Student: The target is late endosomal/lysosomal adaptor and MAPK and MTOR activator 4, from Cnidaria: MSGSSSLLMGIDKIADNSGYFVLNREGAVLSSAGDLENDEETANQILDIIYSASKVSLSKKDDEYFQRISLIYSEFVLLVTVCNSRIFVVKRPLAKSDKNE

The starting binder is a nanobody, numbered sequentially along its chain: QVQLQESGGGLVQPGGSLRLSCTASESKFRIYSMGWYRQISGKERELVARIVFIGGSGDYSDSVKGRFTITRDNTKNTVYLQMNSLKRGDTAVYYCNAGEAKALNARSIWGQGTQVTVSS

Predicted complex (target, then binder):
């Protein structure tokens, strides 16, 4: 799948994409743009999250692995997807106009 | 600091079996892969077997395929190398290696080595 598809798999076309990066499973940045361009610190923090999560067995299926983690902040969200031994991270703004609880 | 604890080496006759284990201490070192290299006397260190911790299968050198099996336990940061049908040419110091998952300047860590001797 990854060998016959675009590296980005369409994440550059996602509406309100303010930045993205794609990592291989070793953590190397294969592509980045926007707010996340060359943001190695965030990439390493995302790797921390993914590798820590991989050590927790929350599914009752033996071979199941999580596919997505959403990090929701007050003004933006980071969507982290693990697919085909790659890690896709998209930053999108949250259009919140007032305080939320 | 991350350290690797190896065990399981020793002396065995040709055709015999050994099981090596290697455990990484806890740290900020994200383990992408762990595996074994060996150094046959007078030669450079060479890959024996390696396994990737997320979604990976074992990768083996041609000289050990079908005889050695690497497995992992992510919850313990441990890998095991089952060595079957051992040959005199498998005699070497076996070094555990753990590779880091990191966006830049990824490193690896080596164990102290364990001797495997195959002798009739």
């Amino acid at each position: 799948m990854s060998g016959s598809s675009s590296l980005l798999m369409g994440i550059d076309k996602i509406a309100d994409n303010s930045g993205y990066f794609v990592l291989n499973r070793e953590g190397a940045v294969l592509s980045s743009a926007g707010d996340l361009e060359n943001d190695e610190e965030t990439a390493n923090q995302i790797l921390d999250i993914i590798y820590s999560a991989s050590k927790v067995s929350l599914s009752k299926k033996d071979d199941e692995y999580f596919q997505r983690i959403s990090l929701i902040y007050s003004e933006f969200v980071l969507l982290v997807t693990v697919c085909n031994s790659r890690i896709f991270v998209v930053k999108r703004p949250l259009a919140k106009s007032d305080k939320n609880e | 600091q991350v350290q690797l604890q190896e065990s399981g080496g020793g002396l065995v006759q040709p055709g015999g079996s050994l099981r090596l284990s290697c455990t990484a201490s806890e740290s900020k070192f994200r383990i992408y892969s762990m595996g074994w290299y060996r150094q046959i006397s007078g030669k450079e260190r060479e890959l024996v077997a390696r396994i990737v911790f997320i979604g990976g299968s074992g990768d083996y050198s041609d000289s050990v395929k079908g005889r050695f099996t690497i497995t992992r336990d992510n919850t313990k940061n441990t890998v095991y190398l089952q060595m079957n049908s051992l040959k005199r040419g498998d005699t070497a110091v076996y070094y555990c290696n753990a590779g880091e998952a990191k966006a830049l300047n990824a490193r690896s860590i080596w164990g102290q080595g364990t001797q495997v001797t195959v002798s009739s």

What is its site like?

Tutor: The target offers a loop bearing Arg25 and Glu26, beside a helix with polar Glu40, Asn44 and Asp48 and greasier Leu47, Ile50 and Tyr51. Structures and binding changes alike are computed rather than measured, reflecting how a structure prediction model rates each variant's interface.

Student: What does the first trial, tyrosine 32 to valine in the binder's CDR1, do?

Tutor: Tyr32 rests against target Arg25 and Glu26. The variant is predicted to bind about the same, so the start is kept. Valine only grazes Glu26 and the binder shifts, losing two backbone hydrogen bonds while its Arg50 gains a salt bridge to Glu26. These changes may cancel.

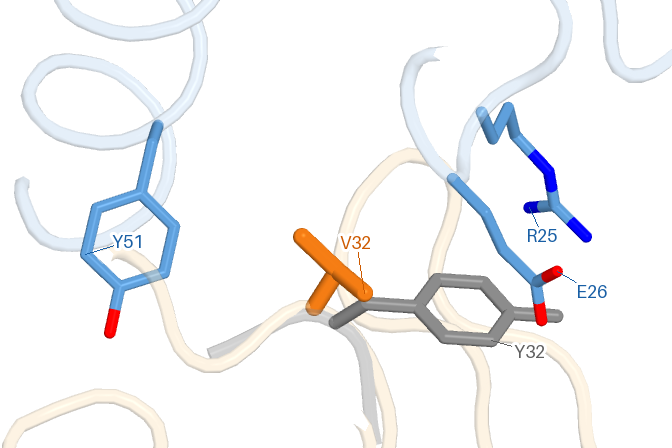
Tyrosine 32 to valine, with the old side chain gray, the new one orange, and target Arg25, Glu26 and Tyr51 blue. The close-ups each come from a single predicted structure, whose polar contacts are dashed; some don't hold up in repeat predictions, and the text doesn't count them.

Student: What about arginine 30 to lysine, tyrosine 32 to glutamate, lysine 102 to leucine and alanine 103 to phenylalanine?

Tutor: Besides Tyr32's loop contacts, CDR1's Arg30 bonds to target Asn44 and Asp48, while CDR3's Lys102 and Ala103 make backbone hydrogen bonds to target Glu26 and Asn44. This combination is predicted to bind worse. No reliable placement emerges, so contacts cannot explain why.

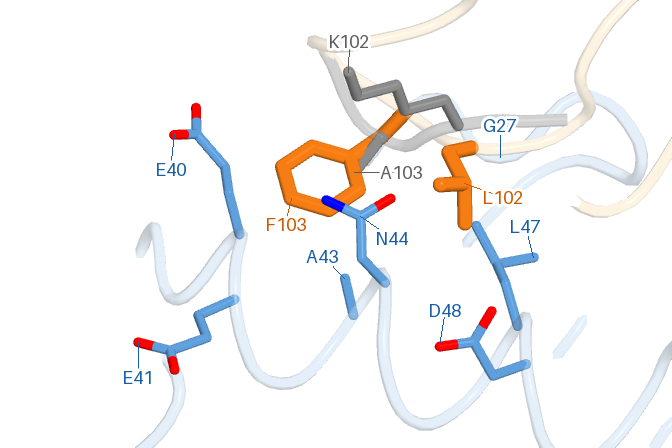
Alanine 103 to phenylalanine and lysine 102 to leucine, overlaid on the earlier pose near target Glu40 and Asn44.

Student: And tyrosine 32 to alanine, glycine 56 to serine and glutamate 100 to proline?

Tutor: Tyr32 lies on the target loop, where Gly56 in CDR2 brushes Arg25 and Glu100 in CDR3 brushes Glu26. Predicted binding is worse. The placement is uncertain, though proline might distort CDR3.

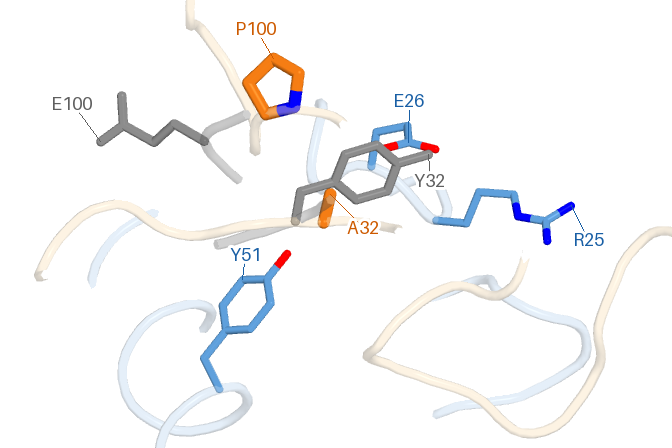
Tyrosine 32 to alanine and glutamate 100 to proline, near target Arg25 and Glu26.

Student: Next come arginine 30 to isoleucine, valine 52 to phenylalanine, glycine 55 to serine and alanine 101 to tyrosine.

Tutor: Binder Arg30 and Ala101 touch target Tyr51; in CDR2, Val52 leans on target Arg25 and Gly55 skims it. The set is predicted to bind worse. Without a dependable structure, losing Arg30's salt bridge is just one possible cause.

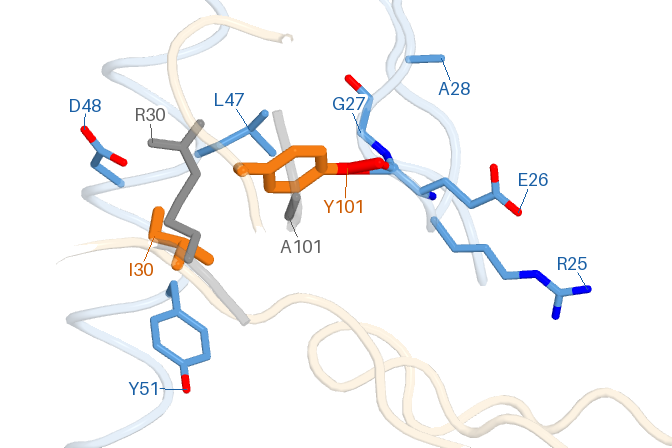
Arginine 30 to isoleucine and alanine 101 to tyrosine, near target Asp48 and Tyr51.

Student: How does valine 52 to threonine fare alone?

Tutor: Val52 contacts target Arg25. With threonine, the nanobody is predicted to bind worse. Its position is unresolved, but the side chains are similar in size, so a hydroxyl this near the backbone may be unwelcome.

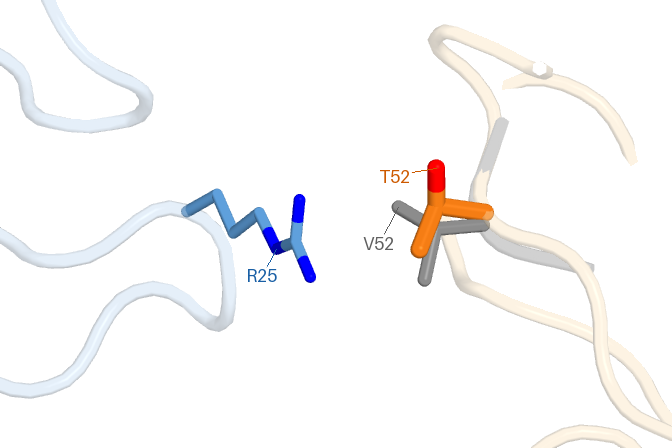
Valine 52 to threonine, overlaid on the earlier pose beside target Arg25.

Student: And glycine 55 to tyrosine?

Tutor: Gly55 hardly reaches target Arg25. This replacement is predicted to bind worse. No clear pose results; perhaps the ring is too bulky here.

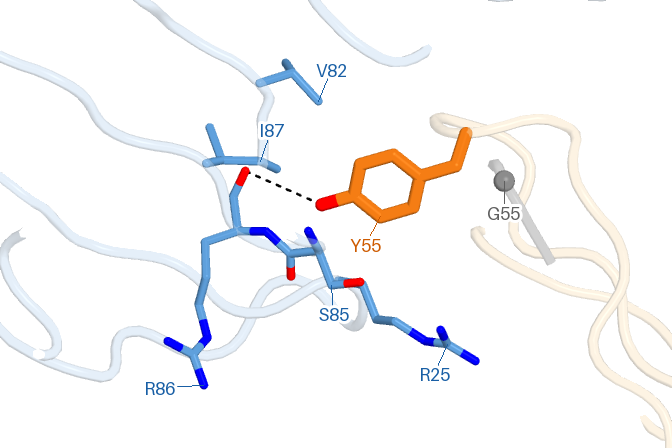
Glycine 55 to tyrosine, near target Arg25, Val82 and Ser85.

Student: What of tyrosine 32 to aspartate, isoleucine 54 to valine and leucine 104 to glutamine?

Tutor: Tyr32 covers the target loop, CDR2's Ile54 meets target Ile50, Tyr51 and Ser54, and CDR3's Leu104 meets target Glu40. The prediction is worse binding. The pose is unreliable, but all three remove nonpolar surface, which may matter.

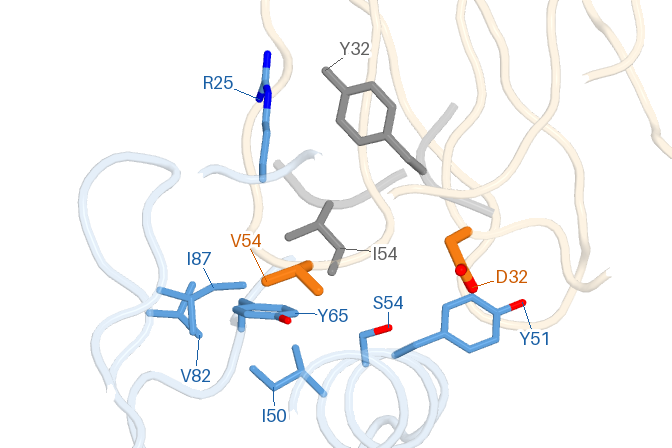
Isoleucine 54 to valine and tyrosine 32 to aspartate, near target Arg25, Ile50 and Tyr51.

Student: Then arginine 30 to methionine, valine 52 to glycine, isoleucine 54 to lysine and glycine 56 to leucine?

Tutor: Arg30 and Ile54 hold the target helix, while Val52 and Gly56 lie by target Arg25. This variant is predicted to bind worse, leaving the start as the best design so far. Its contacts are uncertain, although lysine plausibly suits the greasy patch poorly.

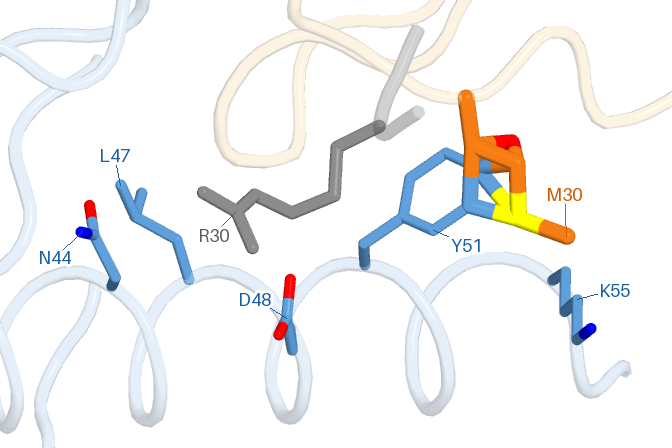
Arginine 30 to methionine, near target Asn44, Asp48 and Tyr51.

Student: What happens with valine 52 to tyrosine, isoleucine 54 to leucine, glycine 55 to aspartate and serine 57 to glutamate?

Tutor: Within CDR2, Val52 and, faintly, Gly55 touch target Arg25, Ile54 sits on the helix, and Ser57 has no lasting partner. The result is predicted to bind far better and becomes the best design so far. Asp55 and Glu57 both form salt bridges to target Arg25, with Tyr52 against it too. Leu54 nestles among target Ile50, Tyr51, Val82 and Ile87. Charge pairing and hydrophobic fit probably help, though no replacement can be credited alone.

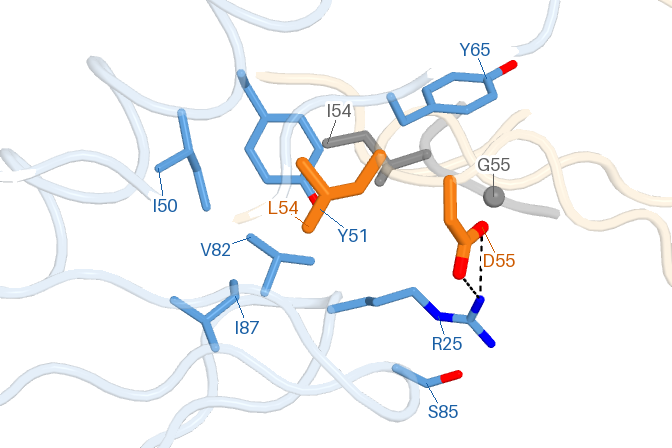
Isoleucine 54 to leucine and glycine 55 to aspartate, near target Arg25, Ile50, Val82 and Ile87.

Student: On that design, what does glycine 99 to arginine do?

Tutor: Gly99, in CDR3, makes no consistent target contact. The variant is predicted to bind far worse. Arginine only brushes target Glu26, and binder Ala103 loses target Glu40, suggesting that the added bulk disturbs CDR3 without gaining a partner.

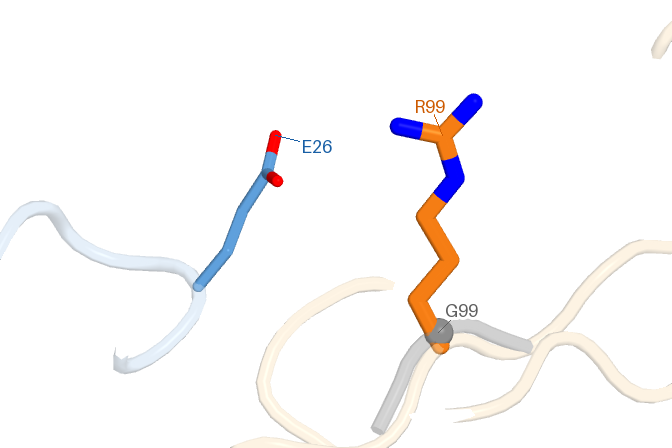
Glycine 99 to arginine, beside target Glu26.

Student: And tyrosine 32 to valine, glycine 58 to isoleucine and alanine 103 to arginine?

Tutor: Tyr32 now touches target Arg25 and Tyr51 and hydrogen-bonds to Glu26. CDR2's Gly58 has no steady partner, and Ala103 meets target Glu40 and Asn44. This trio is predicted to bind better and is carried forward. Arg103 forms a salt bridge with target Glu41, and binder Leu104 gains target Ala43 and Asn44. Val32 still touches Glu26 and Tyr51, while Ile58 finds no partner. A positive charge likely suits this acidic stretch of helix, but its share is not isolated.

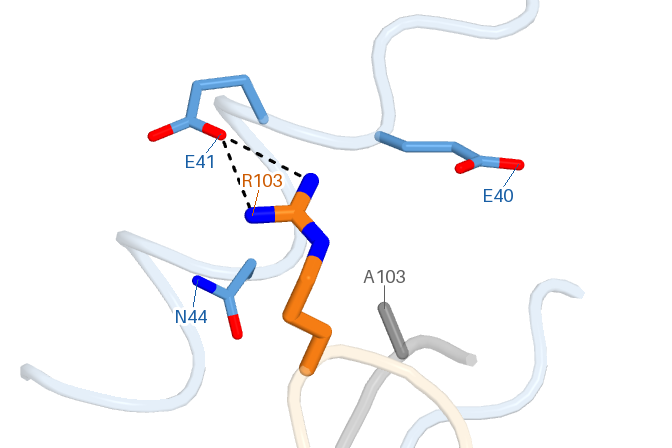
Alanine 103 to arginine, with the old binder overlaid on the new pose near target Glu40, Glu41 and Asn44.

Student: How about arginine 30 to lysine, aspartate 55 to proline and glycine 56 to tyrosine?

Tutor: Arg30 bonds to target Asn44 and Asp48, Asp55 pairs with target Arg25, and Gly56 skims target Tyr65. Predicted binding is far worse. Lys30 keeps the salt bridge but loses the Asn44 hydrogen bond, and Pro55 has no charge for Arg25. Tyr56's contacts with target Asp63 and Tyr65, and a new bridge from binder Asp59 to Arg25, apparently cannot compensate.

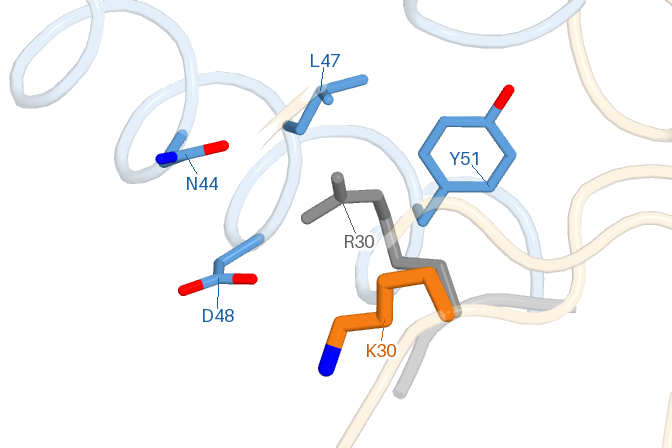
Arginine 30 to lysine, near target Asn44, Leu47, Asp48 and Tyr51.

Student: Next are arginine 30 to tyrosine, aspartate 55 to glutamate, arginine 103 to phenylalanine and leucine 104 to valine.

Tutor: The first three form salt bridges to target Asp48, Arg25 and Glu41 respectively, and Leu104 lies on the helix. The variant is predicted to bind far worse. It has no trustworthy pose, but removing both arginines probably sacrifices attraction to the acidic helix.

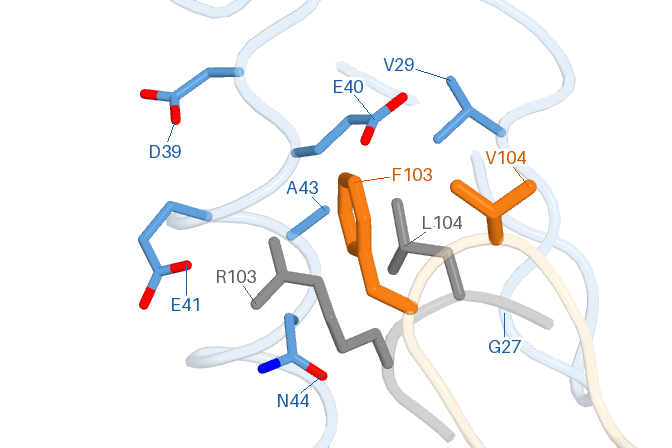
Leucine 104 to valine and arginine 103 to phenylalanine, overlaid on the earlier pose near target Glu40, Glu41 and Asn44.

Student: What about aspartate 55 to glutamate by itself?

Tutor: Asp55 pairs with target Arg25. Glutamate is predicted to bind worse. It gives up that bridge, touching target Val82 and Cys83 and hydrogen-bonding to the backbone of Asn84 and Ser85. Length seems to matter as well as charge.

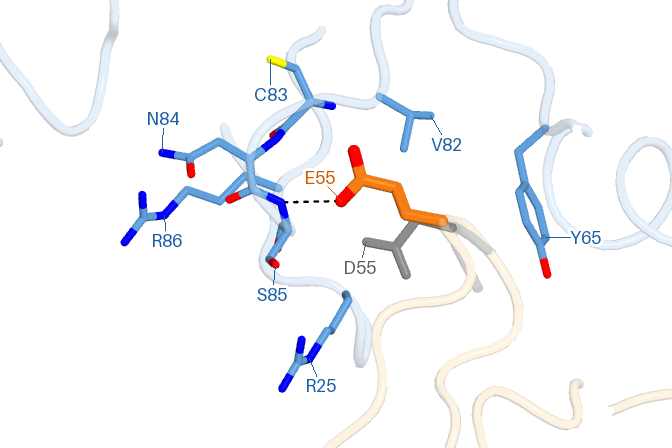
Aspartate 55 to glutamate, near target Arg25, Val82, Asn84 and Ser85.

Student: And glycine 99 to arginine, on the best design so far?

Tutor: Gly99 still lacks a steady contact. Here the variant is predicted to bind better, and the replacement is kept. Arg99 now forms a salt bridge with target Glu26. Since its earlier trial, binder positions 32, 58 and 103 have changed; plausibly, removing Tyr32 and its hydrogen bond frees Glu26. A replacement's value can depend on its neighbors.

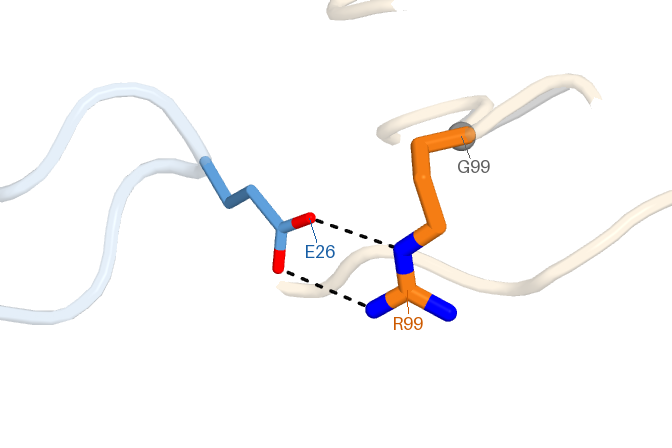
Glycine 99 to arginine, beside target Glu26.

Student: What does leucine 104 to phenylalanine do?

Tutor: Leu104 fits among target Gly27, Glu40, Ala43 and Asn44. With the ring, the nanobody is predicted to bind worse. Phenylalanine keeps those partners and adds target Leu47, so the contacts do not explain the decline.

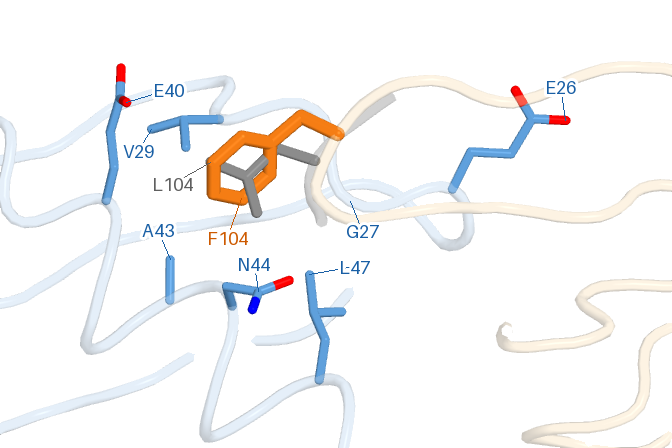
Leucine 104 to phenylalanine, near target Gly27, Ala43 and Leu47.

Student: And arginine 30 to tyrosine, leucine 104 to tryptophan and alanine 106 to tyrosine?

Tutor: Arg30 bonds to target Asn44 and Asp48, Leu104 occupies that same niche, and CDR3's Ala106 touches target Glu26. The prediction is far worse binding. Tyr30 loses both polar bonds, Trp104 retains only target Glu40, and Tyr106 stays on Glu26. Either of the first two could be responsible.

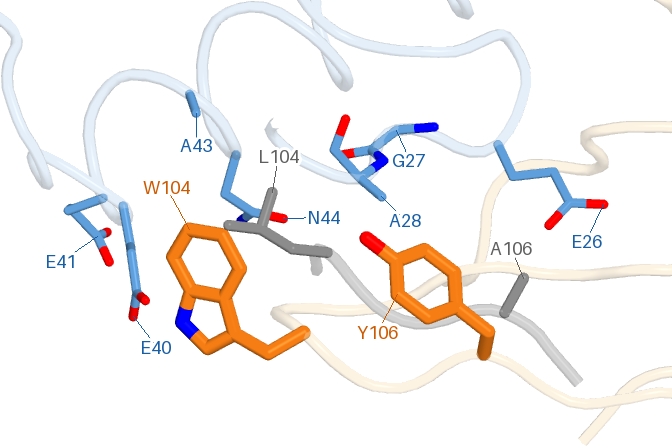
Leucine 104 to tryptophan and alanine 106 to tyrosine, near target Glu26 and Glu40.

Student: What of tyrosine 52 to phenylalanine, leucine 54 to phenylalanine, leucine 104 to phenylalanine and asparagine 105 to tyrosine?

Tutor: Tyr52 leans on target Arg25, the leucines lie along the target helix, and Asn105 grazes target Glu26. This set is predicted to bind far worse. Phe52 keeps Arg25, Phe54 trades target Val82 for Arg25 and Leu47, Phe104 trades target Gly27 for Leu47, and Tyr105 has no stable contact. Rigid rings may fit the leucine sites poorly.

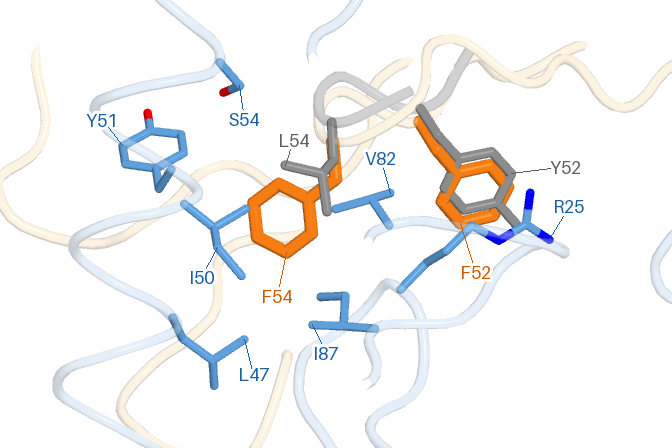
Leucine 54 to phenylalanine and tyrosine 52 to phenylalanine, near target Arg25, Ile50 and Tyr51.

Student: Which design is best overall?

Tutor: The one carrying Val32, Tyr52, Leu54, Asp55, Glu57, Ile58, Arg99 and Arg103. It has a confidently modelled interface and is predicted to bind far better than the start: QVQLQESGGGLVQPGGSLRLSCTASESKFRIVSMGWYRQISGKERELVARIYFLDGEIDYSDSVKGRFTITRDNTKNTVYLQMNSLKRGDTAVYYCNAREAKRLNARSIWGQGTQVTVSS

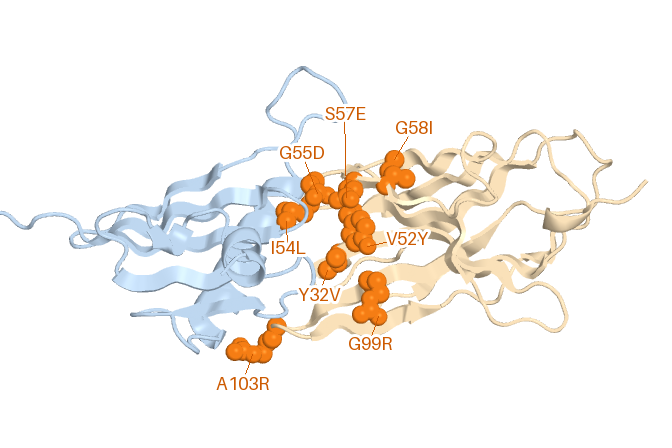
The final complex, with the target pale blue, the binder pale orange and side chains that differ from the start as orange spheres.

Student: So what does this target want from a binder?

Tutor: The predictions favor matched charges. On the loop, binder Asp55 and Glu57 pair with target Arg25, with binder Tyr52 alongside, and binder Arg99 pairs with target Glu26. On the helix, binder Arg30 engages target Asn44 and Asp48, and binder Arg103 engages target Glu41. They also favor leucine at binder position 54, against target Ile50, Tyr51, Val82 and Ile87, and at 104, between target Gly27 and the helix.

They disfavor lengthening the binder's Asp55, putting aromatic rings at 104, and adding Arg99 where it cannot pair with target Glu26. Every variant lacking binder Arg30 is also predicted to bind worse, though always alongside other replacements, so keeping it is the cautious choice.